# Design review: a nanobody against an MpsC domain

The site posed a problem of mixed chemistry: exposed leucines lay among lysines and acidic residues, so a binder had to cover a greasy surface without burying charges that lacked partners. The target was the Na+-translocating membrane potential-generating system MpsC domain-containing protein from Bacillaceae, and the binder was a 115-residue nanobody. All structures and binding effects described here, however plausible, were computed rather than measured.

Target sequence: MEPISKKKIATLYTQISQEIFNVGVNTQKIDIIDNKILILAQSKRMPALEALSEEYRELVMSLDAALSTKYKKMLKQKVELLFDIQVTSLFRDYDPVTENSCTVICFK

Starting nanobody: QLQLVESGGGLVQAGGSMRLSCAASRNIRGYVLGWHRQAPGKQRELVAKIEGSKASYADSVKGRFTISRDNTKNTVYLQMNSLKVEDTAVYYCAADTLEDFGIYWGQGTQVTVSS

Predicted starting complex, target first:
Amino acid sequence: MEPISKKKIATLYTQISQEIFNVGVNTQKIDIIDNKILILAQSKRMPALEALSEEYRELVMSLDAALSTKYKKMLKQKVELLFDIQVTSLFRDYDPVTENSCTVICFK
Amino acid sequence: QLQLVESGGGLVQAGGSMRLSCAASRNIRGYVLGWHRQAPGKQRELVAKIEGSKASYADSVKGRFTISRDNTKNTVYLQMNSLKVEDTAVYYCAADTLEDFGIYWGQGTQVTVSS
């Protein structure tokens, strides 16, 4: 069994970002610390959410939560199918002001 | 587009056996194939996967379930033996590769294990 490949994780992360958000990933840095995969990435805010963010704040917050939930489900399913790991927890947040995201995959 | 169709589900008594089939619409060479299941009120979970000839299993089914594939028939199978009531779920066939976006899913087939 080979160690987890940062390059394959980066490819996977970019694929999911394109599928769910229809945006690319500008930069990303992946670290593997014990049984955790840390992904720090920069990607543009979805234009529709950006356009609505001030006037429709509560609706945009709900949409952000739903998109994050969908992203995490897809990431867990793809990681478990494509790699030899079992995800125990998955965390994700996106900061629209800086356009930075943080994702942590806890696995065994 | 790759389409997946499961078959073989149904009702079976505990301790019994059942074989699920998943027919693919195109060549499955190069894909990782998996069987997932979703019990009522639970999240969908991976139970078995096969890449090439290498198979792996969730702990809950290891020793009881066997995944196999026939690339000439574009079909993947799940042989389920020593079935338990807790194996009751909708079973989904899945296919994925790093070259594609998303995961291809079948429609699911119900497996019900009665005591």
């Amino acid at each position: 069994m080979e160690p987890i490949s940062k390059k394959k994780i980066a490819t996977l992360y970019t694929q999911i970002s394109q599928e769910i958000f229809n945006v690319g990933v500008n930069t990303q840095k992946i670290d593997i610390i014990d049984n955790k995969i840390l992904i720090l990435a920069q990607s543009k805010r979805m234009p529709a959410l950006e356009a609505l963010s001030e006037e429709y704040r509560e609706l945009v917050m709900s949409l952000d939560a739903a998109l994050s939930t969908k992203y995490k489900k897809m990431l867990k399913q793809k990681v478990e199918l494509l790699f030899d790991i079992q995800v125990t927890s998955l965390f994700r947040d996106y900061d629209p002001v800086t356009e930075n995201s943080c994702t942590v995959i806890c696995f065994k | 587009q790759l389409q997946l169709v499961e078959s073989g589900g149904g009702l079976v008594q505990a301790g019994g056996s059942m074989r699920l089939s998943c027919a693919a619409s195109r060549n499955i060479r190069g894909y990782v194939l998996g069987w997932h299941r979703q019990a009522p009120g639970k999240q969908r979970e991976l139970v078995a996967k096969i890449e090439g000839s290498k198979a792996s299993y969730a702990d809950s089914v290891k020793g009881r379930f066997t995944i196999s594939r026939d690339n000439t028939k574009n079909t993947v199978y799940l042989q389920m033996n020593s079935l338990k009531v807790e194996d009751t779920a909708v079973y989904y066939c899945a296919a994925d590769t790093l070259e594609d976006f998303g995961i291809y899913w079948g429609q699911g087939t119900q497996v019900t294990v009665s005591s």

Numbering runs sequentially along each chain, not by an antibody scheme. Every mutation was in the binder, and each trial was compared with the baseline, the best design up to that point.

In the starting model, binder V32, L46, K49 and D96 surrounded target L81, near the end of a helix. Binder K49 and K54 formed salt bridges with target D84, and binder D96 formed one with target K78. From CDR3, L98 and F101 reached the target helix bearing Q15, while I103 lay against target Q77 and K78.

## CDR3 and the target helices

Trial 1 introduced L33→I/T97→S, and the binder was predicted to bind more tightly. Binder residue 33 gave up a faint contact with target L81, and residue 97 still only grazed target K78 and L82. Nearby, binder D96 gained packing against target K78, while binder V32 lost target L82. These small shifts did not clearly explain the gain. The pair became the baseline.

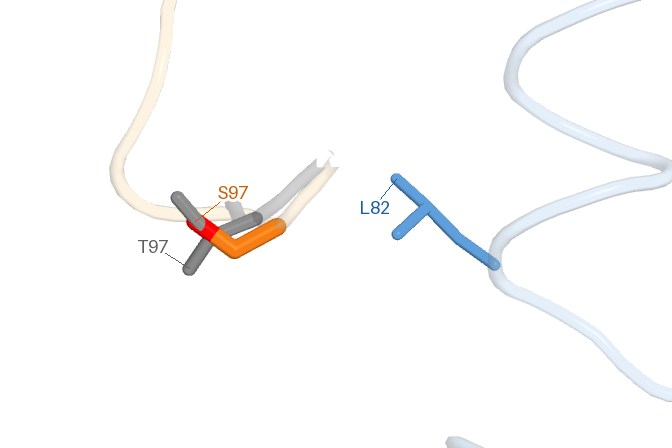
Binder T97→S beside target L82, with the old side chain in gray, the new one in orange and the target in blue. Here and below, any dashes link polar atoms that lie close in one sampled model; the discussion ignores those that don't recur across predictions.

In trial 2, A95→M/I103→N was very harmful to predicted binding. Binder A95 had made no lasting contact, whereas I103 had rested on target Q77, K78 and L81. The variant could not be placed reliably on the target. A polar amide may have been a poor substitute for that hydrocarbon contact, though the bulkier methionine could also have been responsible.

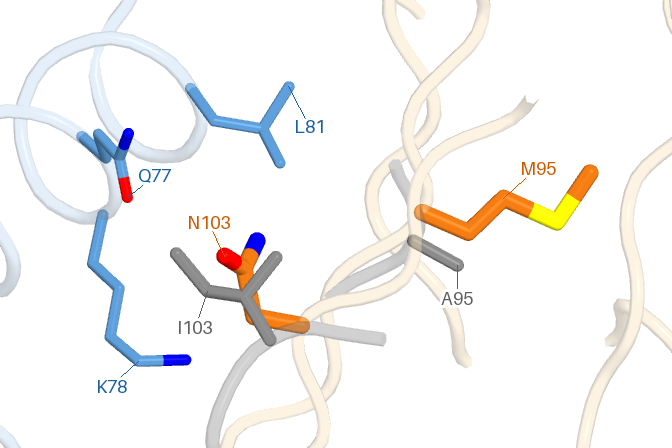
Binder A95→M/I103→N with target Q77, K78 and L81.

Trial 3, D96→W/D100→N, was flagged for a possible large affinity loss. Binder D96 had paired with target K78 and packed against target L82, while binder D100 had been peripheral. No dependable pose emerged, so crowding by the large indole ring was only a plausible explanation.

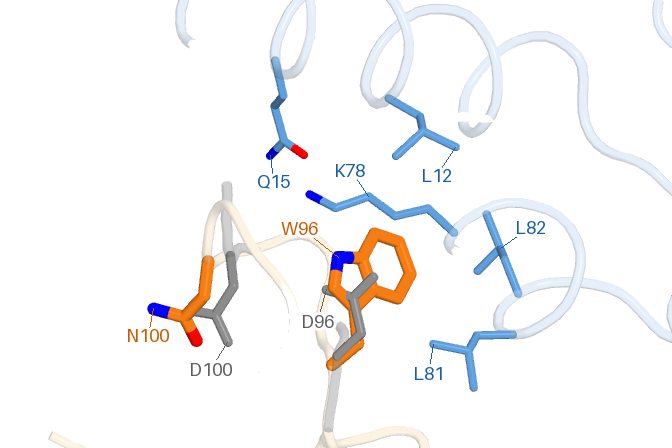
Binder D96→W/D100→N with target L12, Q15, K78, L81 and L82.

With S97→D/L98→M in trial 4, the modelled binder appeared to bind less tightly. Binder M98 kept the backbone hydrogen bond to target Q15 and the contact with target K8, but exchanged target E2 and L82 for T11. Binder D97 only brushed target L82, and binder D96 lost its packing on target K78. Either reduced leucine coverage or the added negative charge could have mattered. The trial 1 design remained the baseline.

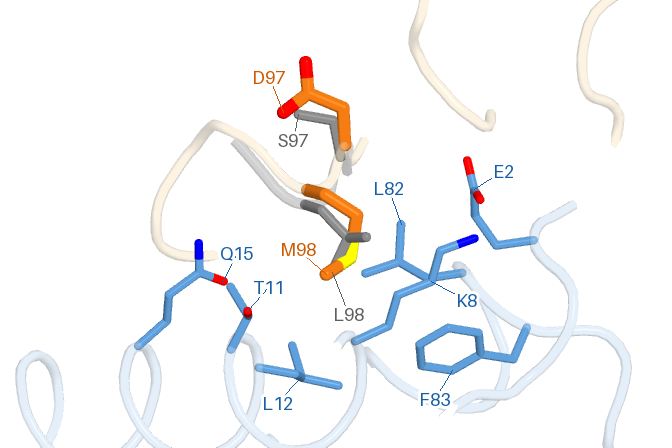
Binder S97→D/L98→M with target residues including E2, K8, T11, Q15 and L82.

## The helix end and target D84

In trial 5, K49→R/D96→G was beneficial for predicted binding. Binder K49 had donated hydrogen bonds to the backbone of target E80, L81 and F83. Arginine instead bonded to the backbone of target L81 and L82 and formed a salt bridge with target D84. Its broad guanidinium group was chemically suited to spanning a helix end's free carbonyls and a neighboring carboxylate.

Binder G96 surrendered the salt bridge to target K78. Elsewhere, binder S56 gained a hydrogen bond to target D84 and binder F101 gained target T11 and L12, while binder L98 lost target K8 and Q15 and binder I103 lost target Q77. Glycine may have let CDR3 resettle, but neither mutation could be credited alone. Both were carried forward.

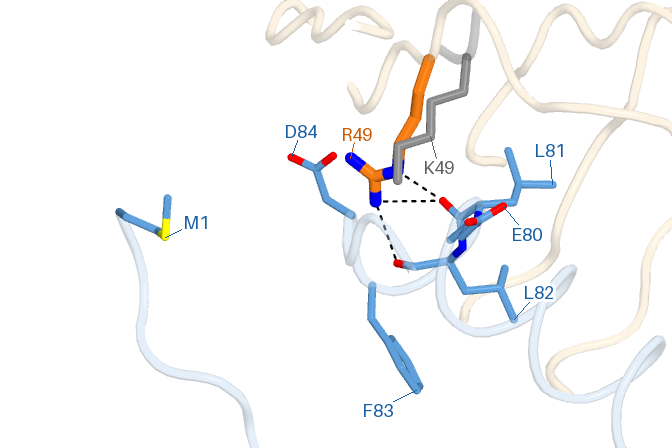
Binder K49→R with target M1 and E80 through D84.

Trial 6, R49→L/G96→R, drew a flag for a possible steep drop in affinity. The model found no convincing arrangement for the complex. Leucine could not reproduce the polar bonds of binder R49, and arginine at binder position 96 put a long cation where glycine had sat close to target L81 and L82.

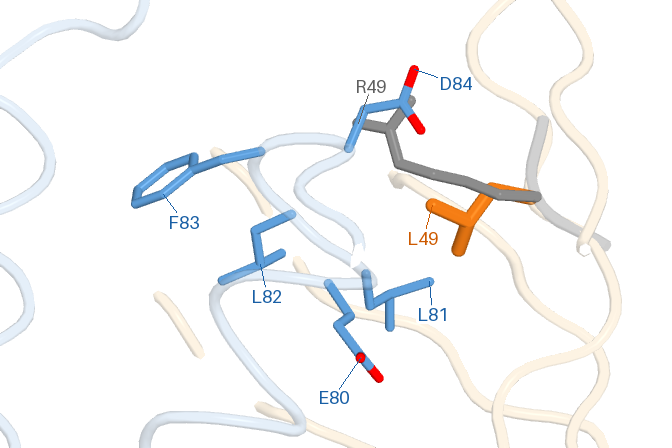
Binder R49→L, laid onto the earlier pose, with target E80 through D84.

With R49→K/S97→D in trial 7, the binder was expected to bind less tightly. Lysine recovered its earlier backbone bonds but made no salt bridge with target D84. Binder S56 also lost its bond to that aspartate, and binder L98 lost target L82. Positive charge alone seemed insufficient, although binder D97, still marginal at the interface, had now appeared in two weaker variants.

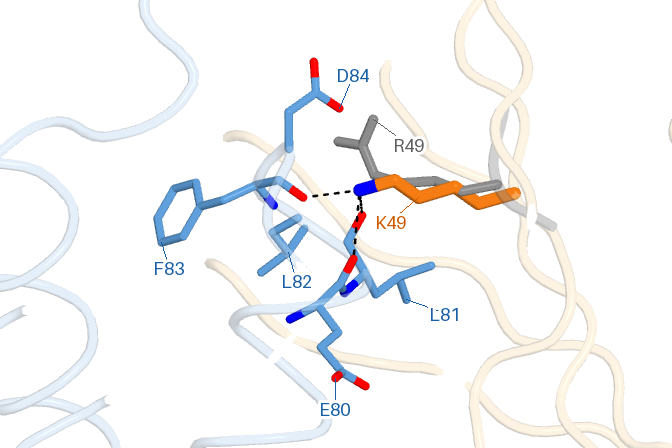
Binder R49→K with target E80 through D84.

In trial 8, R49→E/I103→L was severely detrimental to computed binding. No trustworthy pose remained. Glutamate would be expected to repel target D84 and could not donate hydrogen bonds to the backbone carbonyls. That made it the likelier cause, leaving the effect of leucine against target K78 and L81 unresolved.

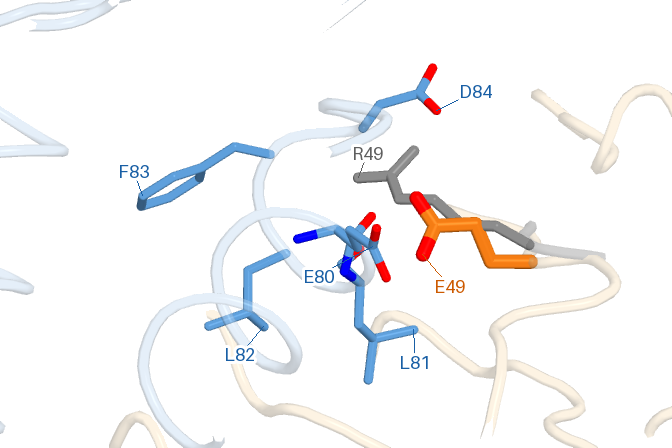
Binder R49→E, laid onto the earlier pose, with target E80 through D84.

## The hydrophobic patch and its polar rim

The flag on trial 9, S56→N/F101→Q, was a possible affinity loss. Binder N56 preserved the hydrogen bond to target D84. Binder F101 had covered target T11, L12, L82 and F83, whereas glutamine merely skimmed target K78. Binder V32 and L98 picked up contacts, but the salt bridge from binder D59 to target K108 disappeared. Removing a ring that spanned both target helices was the more probable cause.

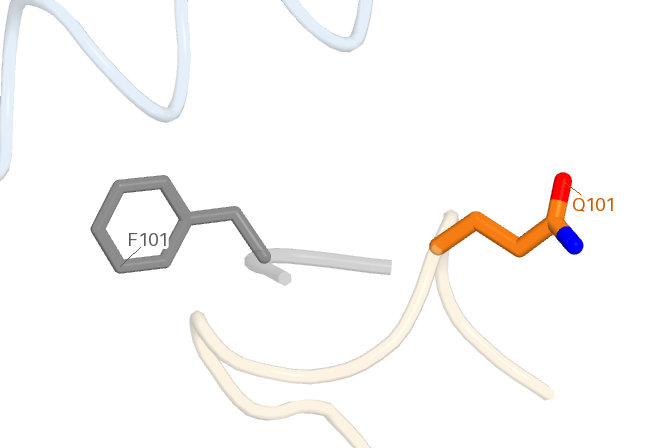
Binder F101→Q, with the old binder laid onto the new pose.

With I33→L/R49→K in trial 10, the binder appeared in the model to hold the target less tightly. Binder residue 33 stayed at the fringe of target L81. As in trial 7, binder residues 49 and 56 both lost their bonds to target D84, and added contacts with target M1 and Q77 did not compensate. The repetition strengthened the inference that arginine helped organize this edge.

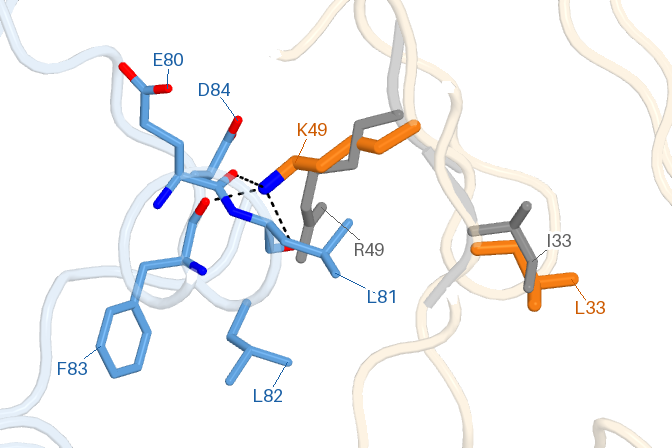
Binder I33→L/R49→K with target E80 through D84.

For predicted binding, trial 11's R49→M/I103→N was very harmful. The complex could not be modelled with confidence. Methionine offered length without arginine's charge or hydrogen-bond donors, and asparagine replaced the hydrocarbon that had lain on target K78 and L81. Either might have sufficed, and the trial 5 design stayed as the baseline.

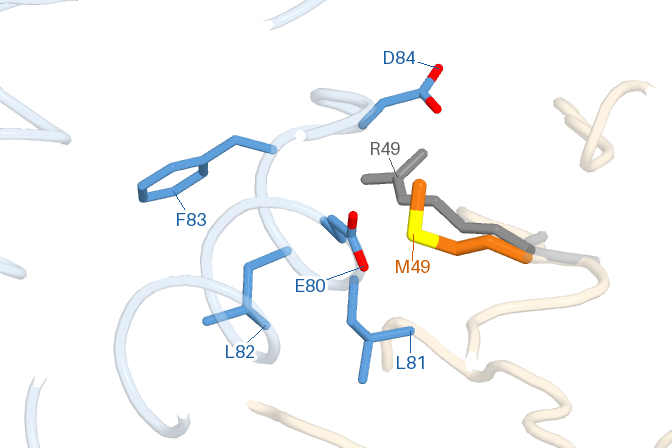
Binder R49→M, laid onto the earlier pose, with target E80 through D84.

## CDR3 between target Q15 and K78

Trial 12, I33→L/D100→T, was flagged for a possible affinity gain. Before and after, binder residue 33 only grazed target L81, and binder residue 100 only grazed target Q15. Binder R49 lost its backbone bond to target L82, so the contacts did not explain the improvement. This became the baseline. Because L33 was tolerated here, lysine looked more responsible for the result of trial 10.

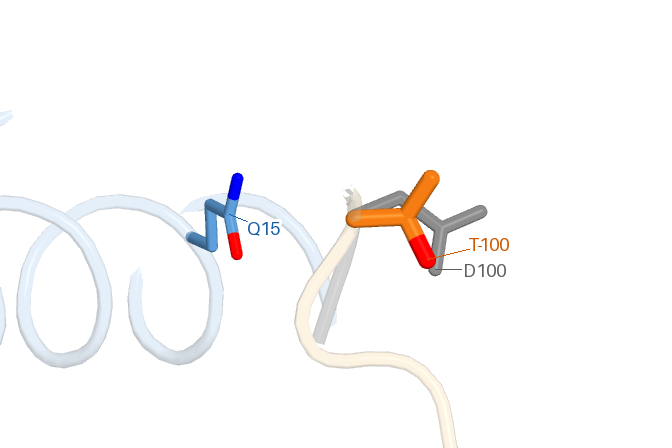
Binder D100→T beside target Q15.

With S56→L/G96→I in trial 13, the binder was predicted to bind far less tightly. It had no reliable placement. Leucine removed the hydroxyl that had bonded to target D84, and isoleucine added branched bulk beside target L81 and L82. Every large residue tried at binder position 96 had fared badly, suggesting limited room, though each came with another mutation.

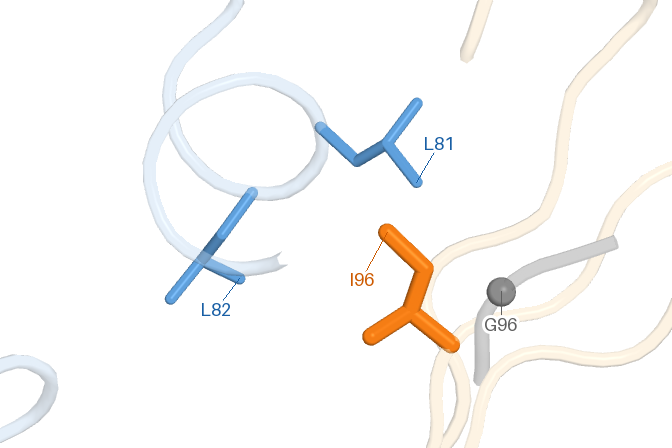
Binder G96→I with target L81 and L82.

In trial 14, K54→S/I103→T did substantial harm to modelled binding. Binder residue 54 had no persistent contact in either form. Binder T103 kept its contact with target K78 and added a hydrogen bond to it, but no longer reached target L81. Binder H36, L98 and D59 also lost their respective target partners, L81, L82 and K108. The new polar bond apparently could not repay the lost leucine coverage.

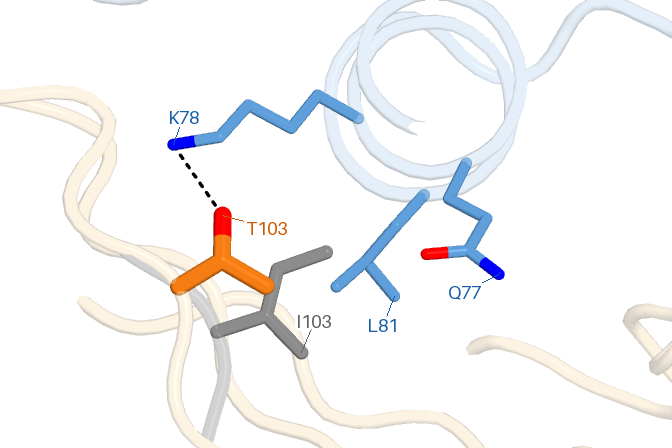
Binder I103→T with target Q77, K78 and L81.

The flag on trial 15, L98→N/F101→S, was a possible major loss of affinity. Binder S101 retained the backbone hydrogen bond to target K78 but none of the ring's packing on target K8, T11, L12, Q15, L82 and F83. Binder N98 left target L82 for K8 and Q15. Hydrogen bonds gained here and elsewhere again seemed a poor exchange for nonpolar burial.

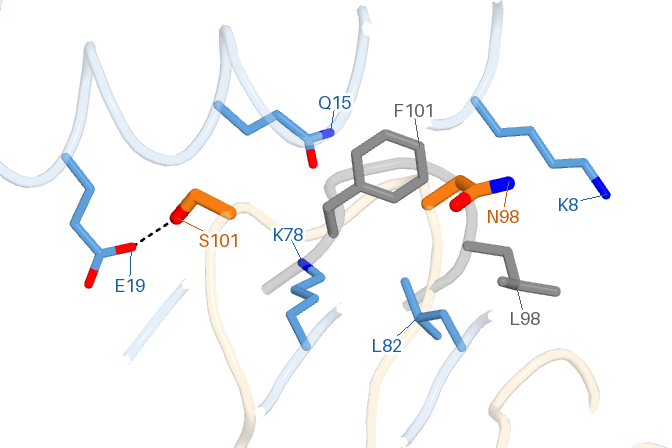
Binder L98→N/F101→S, with the old binder laid onto the new pose, near target K8, Q15, E19, K78 and L82.

## The surroundings of target L81

With L33→Y/R49→S in trial 16, the binder was computed to bind much more weakly. Binder Y33 remained peripheral, and binder S49 made only glancing contacts, with no salt bridge to target D84. Binder V32 and E51 engaged target M1, while binder H36 lost target L81 and binder F101 lost target F83. Serine was probably too short to span the helix end and the aspartate.

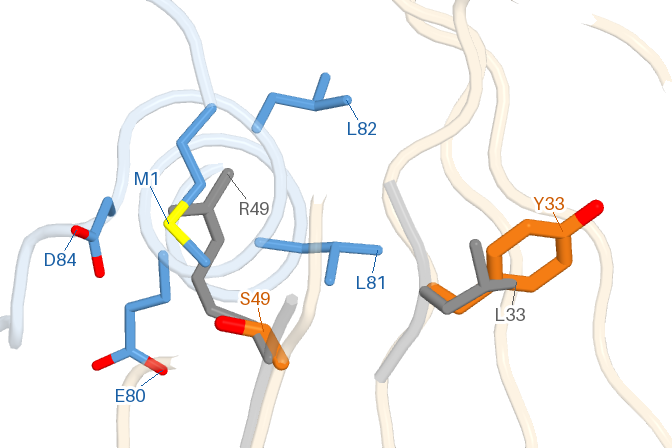
Binder L33→Y/R49→S with target M1, E80, L81, L82 and D84.

In trial 17, R49→Y/T100→H was strongly unfavorable for predicted binding. No credible pose was obtained. Binder T100 had scarcely met target Q15, so suspicion fell mainly on tyrosine, whose neutral ring could not replace arginine's salt bridge. The baseline was unchanged.

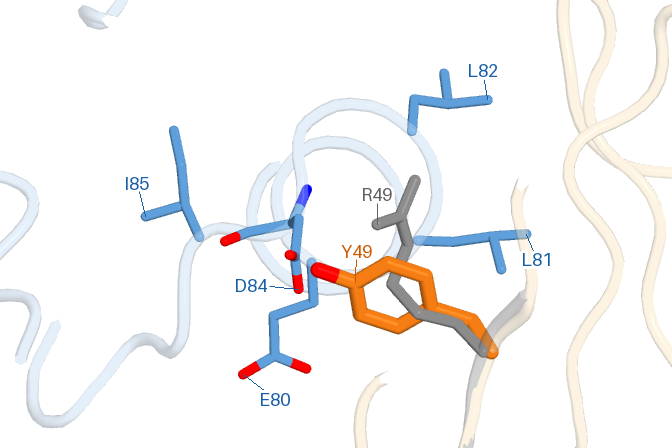
Binder R49→Y, laid onto the earlier pose, with target E80, L81, L82, D84 and I85.

## The interface as a whole

The best design came from trial 12 and differed from the start by K49→R/D96→G/T97→S/D100→T, position 33 having returned to leucine. It was predicted to bind far better than the starting nanobody, with a confidently modelled interface.

Final nanobody: QLQLVESGGGLVQAGGSMRLSCAASRNIRGYVLGWHRQAPGKQRELVARIEGSKASYADSVKGRFTISRDNTKNTVYLQMNSLKVEDTAVYYCAAGSLETFGIYWGQGTQVTVSS

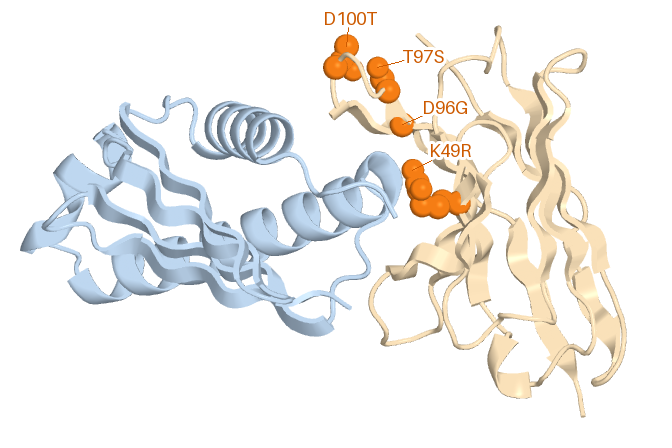
The final complex, with the target in pale blue, the binder in pale orange and side chains that differ from the start as orange spheres.

The predictions favored a hydrophobic center with matched polar groups at its edge. In the center, aromatic binder F101 spanned both target helices, binder I103 covered target K78 and L81, and binder L98 covered target L82. Binder V32, H36 and L46 closed around target L81, and binder W105 rested on target Q77. At the edge, the preferred residue at binder position 49 was arginine, which engaged both target D84 and the backbone of target L81. Binder S56 added a hydrogen bond to that aspartate, and binder D59 paired with target K108. Alongside the arginine, glycine was favored at binder position 96.

The predictions disfavored replacing binder R49, even with lysine, as well as polar residues at binder positions 101 or 103, bulk at 96 and aspartate at 97. Binder S97 and T100 accompanied gains without a clear structural reason. Because every trial changed two residues, these preferences remained inferences, best supported where different pairings pointed the same way: arginine at the helix end and nonpolar cover over the target's leucines.